The target is a putative sterol carrier protein from the TACK group: MDFELLRKTFLEVVEKAKAKIGDEMKTWNRAFQFILDDGTEFYVEIKNGEVTVQQGRHPSPVATLSTDSNTLEKILQGELDAMAAFIRGKMKITGNVLETIKLRKILEAAKD

The starting design is a 74-residue minibinder: MSEEERRLLLIVGYSAVIDQIAHQGGANAARLERLRRRVAARYTDEEFDRARPLFSRYNLAELRERGFDFDEFQ

Modelled complex:
Amino acid sequence: MDFELLRKTFLEVVEKAKAKIGDEMKTWNRAFQFILDDGTEFYVEIKNGEVTVQQGRHPSPVATLSTDSNTLEKILQGELDAMAAFIRGKMKITGNVLETIKLRKILEAAKD
Amino acid sequence: MSEEERRLLLIVGYSAVIDQIAHQGGANAARLERLRRRVAARYTDEEFDRARPLFSRYNLAELRERGFDFDEFQ
Repeated sequence: MDFELLRKTFLEVVEKAKAKIGDEMKTWNRAFQFILDDGTEFYVEIKNGEVTVQQGRHPSPVATLSTDSNTLEKILQGELDAMAAFIRGKMKITGNVLETIKLRKILEAAKD
Repeated sequence: MSEEERRLLLIVGYSAVIDQIAHQGGANAARLERLRRRVAARYTDEEFDRARPLFSRYNLAELRERGFDFDEFQ
């Protein structure tokens, strides 16, 4: 998967979400590790509402989300609901599963 | 309402309950995983795919107003 395109897409979703939940996001300080089926590893870090997406491994993520690149692309494009993907086992989550609700809030807020 | 549509709305409702439990935090992690597993076992991937357009159209309160309940796996 082209990481720079993924990073750009993820951050575009975040910008849409900030219009609706930016104030709530300012209270968040969490890091989420992603591992894709093609070997891509990246993490999403939220620090006081500022979101960064960096290639590699975060030293202390609150949760790790494992999925394939097609599933993640569909979720970011709004073609697959993230909760449905989790329930169906298309995305595996280890660590603090409940904290990944912050990522879902971003996805929901980015929808029109 | 067809029986197929009822099953799809049940998927929507259980997904909303799982989301609601996730919002409650910490102590509910085991309950969340048990419910997730039971819902995943009850419905097929095809049914989840067919339910997708309904996820944005209904909320839990509306479904309960229509007579649905989501207590089967409690």

The target's site has a hydrophobic middle, including Met83, Ala84, Phe86, Ile87, Val97, Leu98 and Ile101, bordered by polar residues such as Asp81, Arg88, Asn96, Arg104, Glu108 and Lys111. Three binder helices face it. Each mutant is made from the best design so far, the incumbent, and ranked against it. All structures and outcomes here are computed, and none is measured.

## Mutant 1: Asp49 to Asn

Binder Asp49, in helix 3, forms a salt bridge with target Arg88. What happens when it becomes a neutral Asn?

Result: The mutant ranks worse and is set aside. No reliable pose emerges, but since Asn is similar in shape, the missing charge is the likely cause.

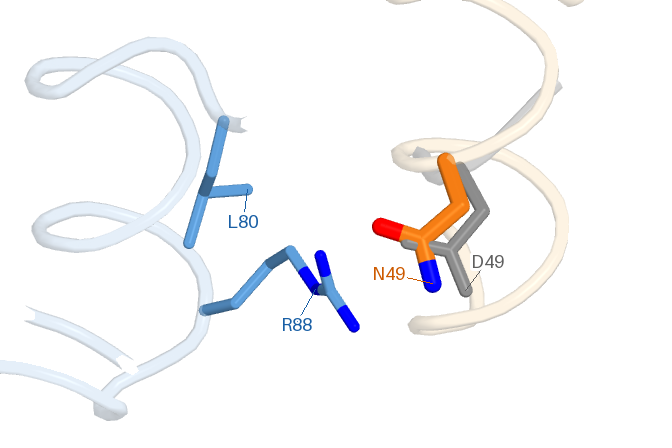
Asp49 to Asn, laid onto the earlier pose near target Leu80 and Arg88, with the old side chain gray, the new one orange and target residues blue. Only one of the repeated predictions is pictured each time, with dashes for its possible hydrogen bonds; the text goes by what most predictions agree on, which may be fewer bonds.

## Mutant 2: Arg36 to Lys

In binder helix 2, Arg36 lies against target Phe86 and Ile87 and hydrogen-bonds to the Ile87 backbone. How does Lys compare?

Result: Predicted binding is reduced, so the starting design stays. The mutant cannot be placed with confidence. Perhaps this design depends on the reach and hydrogen bonding of Arg.

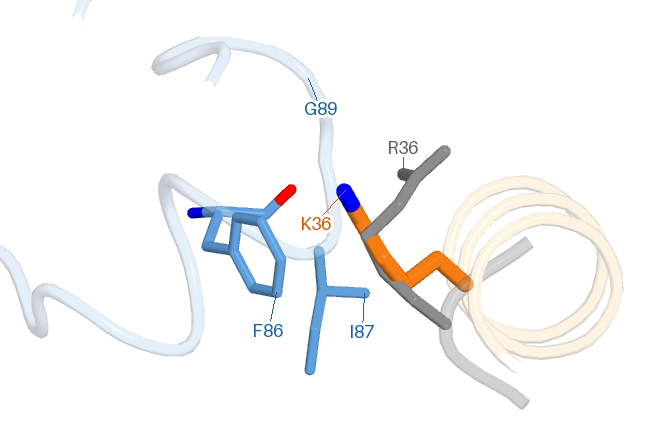
Arg36 to Lys, beside target Phe86, Ile87 and Gly89.

## Mutant 3: Phe55 to His

Phe55, in binder helix 3, rests on target Asp81 and Ala84. What does the smaller, more polar ring of His do here?

Result: It ranks better, and His55 is carried forward. His makes no consistent contact with the target, so new contacts do not explain the gain. Removing a hydrophobic ring from beside target Asp81 may help.

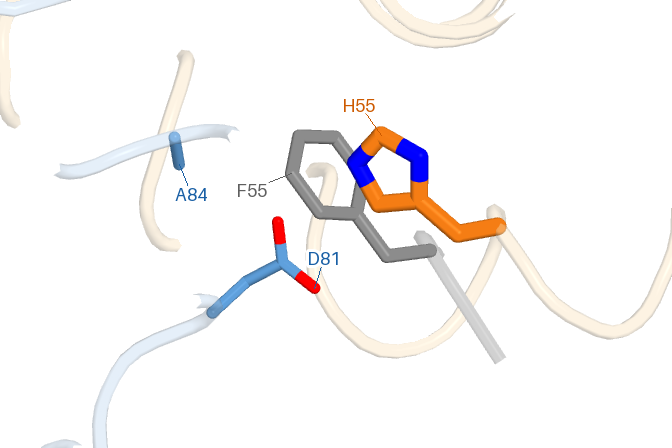
Phe55 to His, with target Asp81 and Ala84.

## Mutant 4: Leu32 to Tyr

Binder Leu32, in helix 2, only grazes target Val97. How does the larger Tyr fare?

Result: Tyr ranks worse, and Leu32 stays. The ring reaches target Phe86, Val97 and Leu98, and binder Ala29 meets target Leu98, but binder Asp19 leaves target Met83. The added bulk may disturb the neighbouring fit by more than its contacts repay.

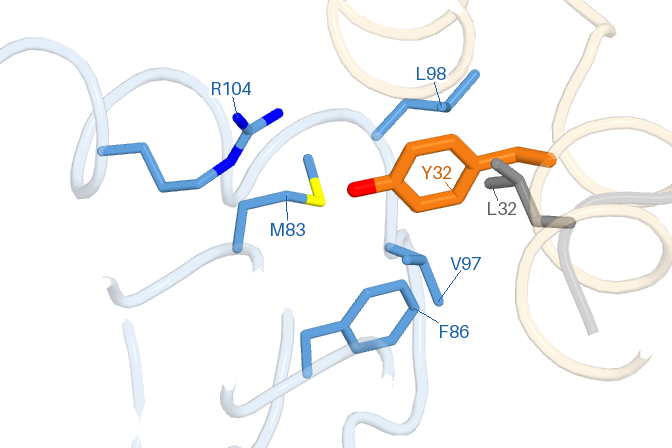
Leu32 to Tyr, among target Met83, Phe86, Val97, Leu98 and Arg104.

## Mutant 5: Arg52 to Tyr

From binder helix 3, Arg52 hydrogen-bonds to the backbone of target Gly78 and touches target Leu80. What follows from a mutation to Tyr?

Result: Predicted binding is essentially unchanged, and the incumbent stands. Tyr keeps the hydrogen bond and lies against target Gly78, Leu80 and Asp81. In this pose, either long side chain seems able to do the job.

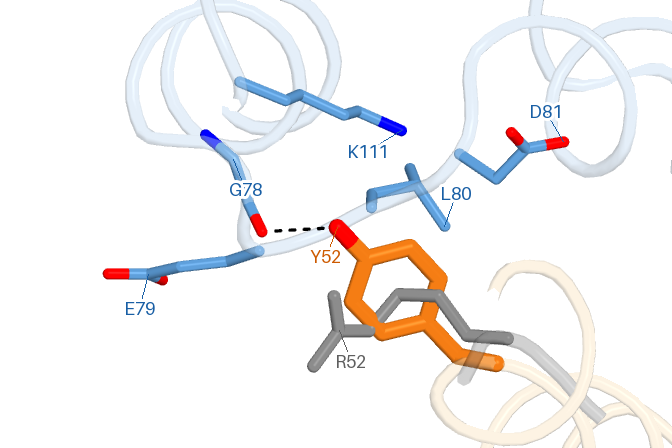
Arg52 to Tyr, near target Gly78, Leu80 and Asp81.

## Mutant 6: Asp19 to Ala

Asp19, in binder helix 1, touches target Met83 and forms a salt bridge with target Arg104. What is the effect of trimming it to Ala?

Result: The mutant ranks about the same and is not kept. Ala just brushes target Met83, while binder Ala22 gains target Val97 and binder His23 loses target Ile101. The salt bridge appears to bring little net benefit.

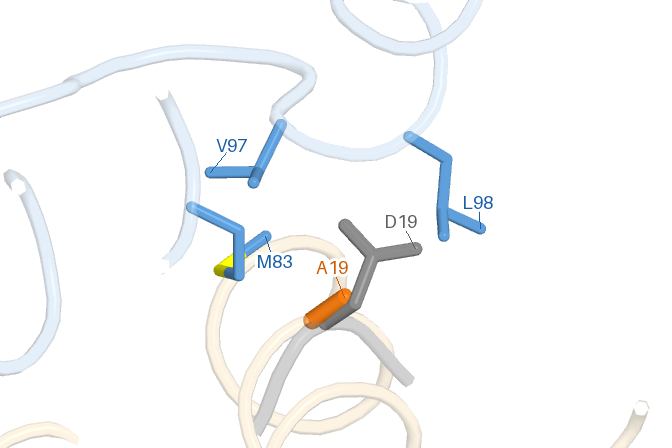
Asp19 to Ala, with the old binder laid onto the new pose near target Met83, Val97 and Leu98.

## Mutant 7: Asp19 to Gln

Binder Asp19 still contacts target Met83 and Arg104. Does the longer, uncharged Gln make a difference?

Result: The ranking hardly moves, so the incumbent remains. Gln touches target Met83 and hydrogen-bonds to target Arg104, again suggesting that the negative charge is dispensable.

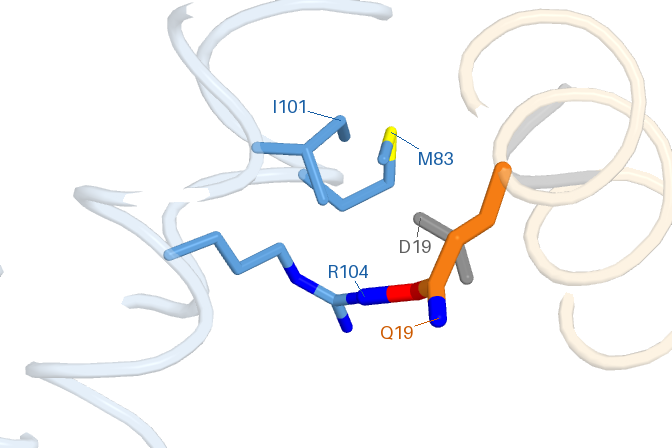
Asp19 to Gln, with target Met83, Ile101 and Arg104.

## Mutant 8: Gly26 to Tyr

Gly26 sits in a binder loop, in glancing contact with target Leu98. What comes of placing Tyr there?

Result: Predicted binding stays about level, and Gly26 is retained. Tyr settles against target Gly95, a contact probably too peripheral to matter.

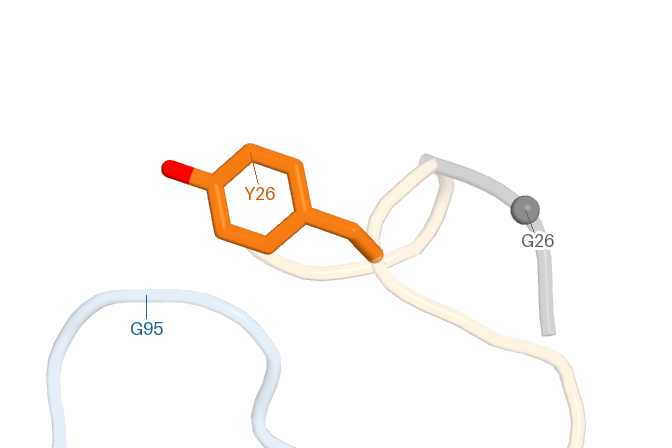
Gly26 to Tyr, with the old binder laid onto the new pose beside target Gly95.

## Mutant 9: Arg36 to Lys

The incumbent now carries His55, and its Arg36 still touches target Phe86 and Ile87, hydrogen-bonding to the latter's backbone. How does Lys rank in this background?

Result: It ranks far better, and Lys36 joins the incumbent. Lys keeps contact with target Ile87, and the pose shifts. Binder Ser15, Ile18 and Ala22 gain target Met83, Phe86 and Val97, respectively. Binder His23 leaves target Ile101, and binder Asp45 and Asp49 let go of target Arg88.

Releasing the backbone hydrogen bond may let helix 1 settle onto the hydrophobic middle. Only His55 distinguishes this sequence from mutant 2, so the predicted effect of Lys36 depends on position 55.

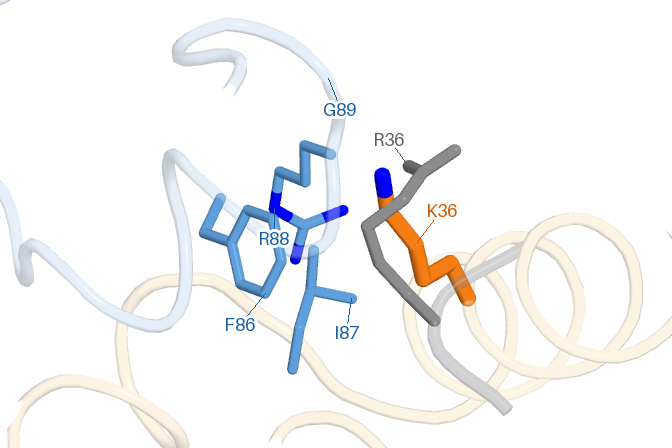
Arg36 to Lys, near target Phe86, Ile87, Arg88 and Gly89.

## Mutant 10: Arg52 to Gln

Binder Arg52 now forms a salt bridge with target Asp81 and lies against the like-charged target Lys111. What happens with a neutral Gln?

Result: Predicted binding is greatly reduced, and Arg52 stays. Gln touches target Leu80 and hydrogen-bonds to the backbone of target Asp81. The pose shifts, with binder helix 1 trading its newly gained contacts for others at target Ile101 and Arg104. The salt bridge probably steadies the incumbent's pose. It was absent when Tyr was tolerated here.

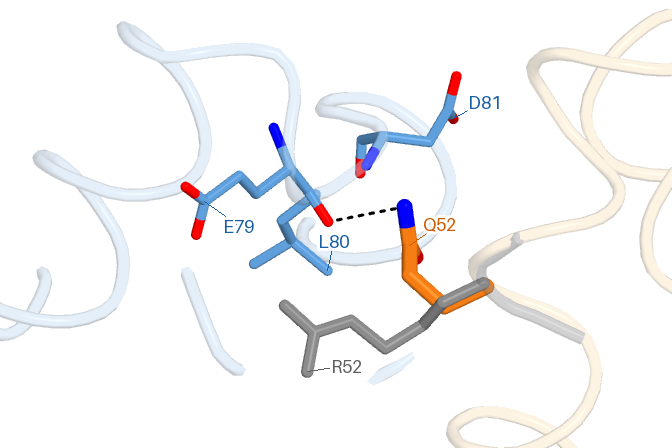
Arg52 to Gln, with the old binder laid onto the new pose near target Glu79, Leu80 and Asp81.

## Mutant 11: Phe48 to Trp

Phe48, in binder helix 3, nestles against target Asp81, Ala84 and Ile87. How does the bigger ring of Trp compare?

Result: This mutant ranks far worse and is dropped. Trp contacts target Ala84, Ile87 and Arg88 in a shifted pose. Binder Arg52 gains target Leu80, but binder Ser15 and Ile18 lose target Met83, and Ile18 also loses target Phe86. The larger ring seems to lever helix 1 out of place.

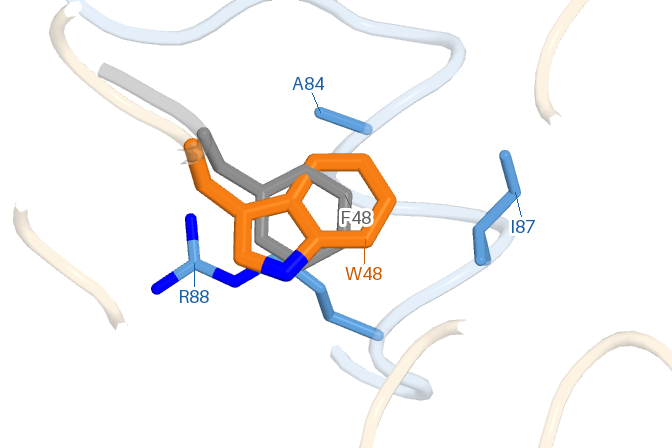
Phe48 to Trp, with the old binder laid onto the new pose by target Ala84, Ile87 and Arg88.

## Mutant 12: His23 to Glu

Binder His23, in helix 1, touches target Asn96 and Leu98 and hydrogen-bonds to the former. What does Glu do in its place?

Result: Predicted binding falls sharply, so His23 is kept. Glu retains target Leu98 but loses Asn96. Binder Ile18 also leaves target Phe86, though binder Asp45 gains target Arg88. The His ring likely combines packing and hydrogen bonding in a way the flexible acid cannot.

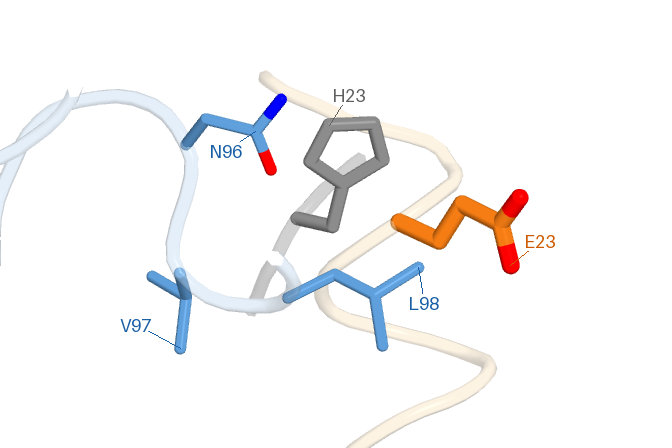
His23 to Glu, beside target Asn96, Val97 and Leu98.

## Mutant 13: Ala40 to Gln

Ala40, in binder helix 2, hydrogen-bonds through its backbone to target Arg88. Does lengthening its side chain to Gln matter?

Result: Gln ranks far worse, and the incumbent holds. The pose is too uncertain for contacts to explain why. One possibility is that such a close backbone approach leaves little room for a long side chain.

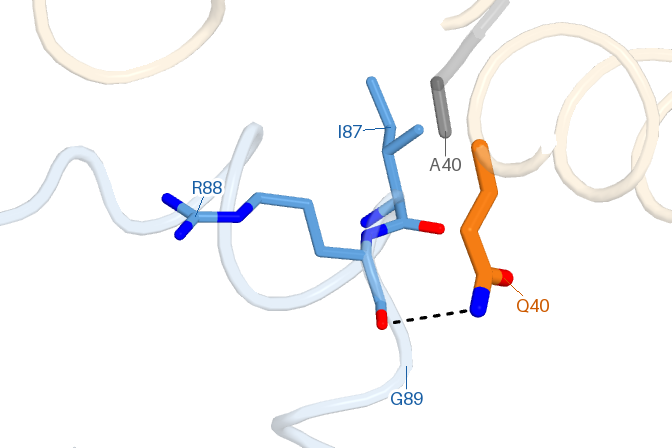
Ala40 to Gln, with target Ile87, Arg88 and Gly89.

## Mutant 14: Asp19 to Leu

In the current pose, binder Asp19 forms a salt bridge with target Arg104. What happens when it becomes the hydrophobic Leu?

Result: Predicted binding is greatly improved, making this mutant the incumbent. Leu fits against target Met83, Phe86 and Ile101. Binder His55 now touches target Arg104 and binder Ser56 hydrogen-bonds to target Glu108, while binder Ile18 loses target Met83. Ala and Gln removed the charge without benefit, albeit in an earlier background, so hydrophobic filling is the likelier source of the gain.

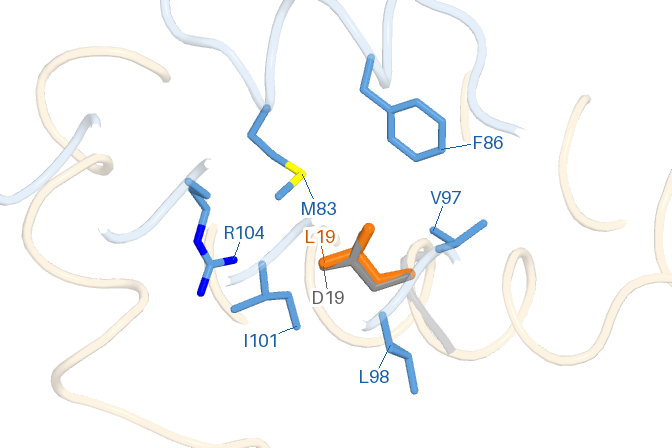
Asp19 to Leu, among target Met83, Phe86, Val97, Leu98, Ile101 and Arg104.

## Mutant 15: Lys36 to Leu

Binder Lys36 leans on target Ile87. How does Leu fare beside this hydrophobic neighbour?

Result: Leu ranks worse, and Lys36 remains. It touches the same target residue, so the contacts leave the loss unexplained. An unbranched chain with a charged tip may better suit this spot.

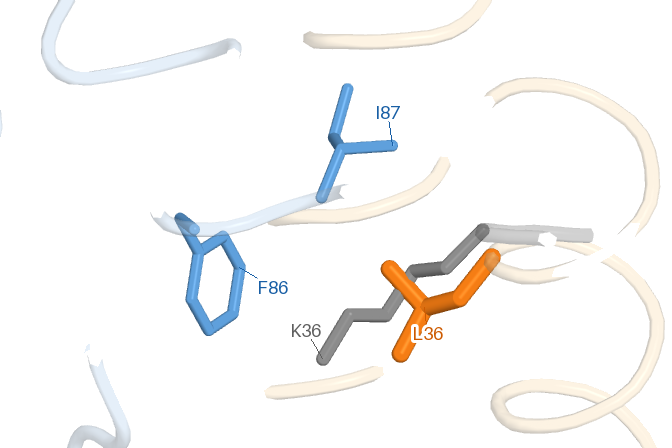
Lys36 to Leu, next to target Phe86 and Ile87.

## Mutant 16: Ser56 to Tyr

Ser56, in binder helix 3, hydrogen-bonds to target Glu108. What is the effect of Tyr, which carries its hydroxyl on a ring?

Result: The mutation reduces predicted binding and is not kept. Tyr hydrogen-bonds to target Arg104 and lies against target Lys105 and Glu108, while binder Arg52 gains a salt bridge to that Glu108. These additions may not offset losing the Ser hydrogen bond and placing a bulky ring among charged residues.

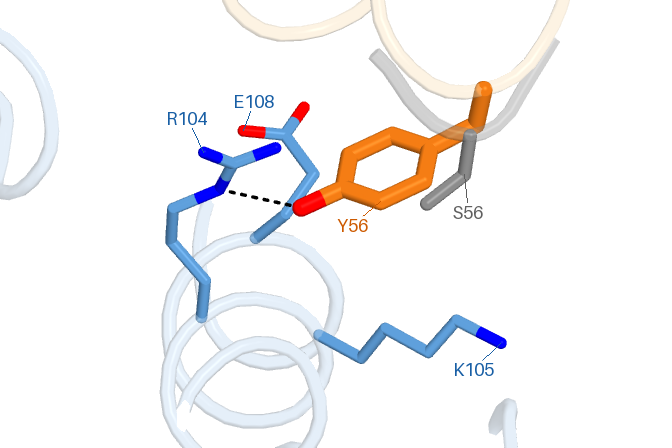
Ser56 to Tyr, near target Arg104, Lys105 and Glu108.

## What the predictions favor

The best design is mutant 14, which combines Phe55 to His, Arg36 to Lys and Asp19 to Leu: MSEEERRLLLIVGYSAVILQIAHQGGANAARLERLKRRVAARYTDEEFDRARPLHSRYNLAELRERGFDFDEFQ

It ranks far better than the start, and its interface is predicted with confidence.

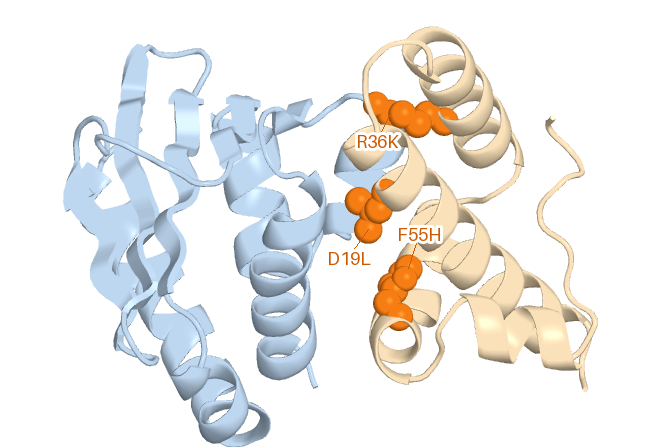
The whole final complex, with the target pale blue, the binder pale orange and the side chains that differ from the start as orange spheres.

The predictions favor hydrophobic cover for the middle of the site. Binder Leu19 lies on target Met83, Phe86 and Ile101, flanked by binder Ser15, Ile18 and Ala22. Target Ile87 is surrounded by binder Ile18, Lys36, Val39 and Phe48. Position 48 prefers Phe to Trp, and position 36 prefers Lys to Arg or Leu when His55 is present.

Around the border, they favor specific polar partners: binder His23 by target Asn96, binder Arg52 by target Asp81, and binder Ser56 by target Glu108. Target Arg88 is held by binder Asp45 and the backbones of binder Ala40 and Tyr43, and position 40 appears to need a small side chain.

They argue against the extra bulk tried at binder positions 32, 40, 48 and 56, against Glu at 23 or Gln at 52, and, at least in the starting design, against Asn at 49. Added contacts alone do not ensure better predicted binding, and a mutation is best judged in the sequence and pose that will carry it.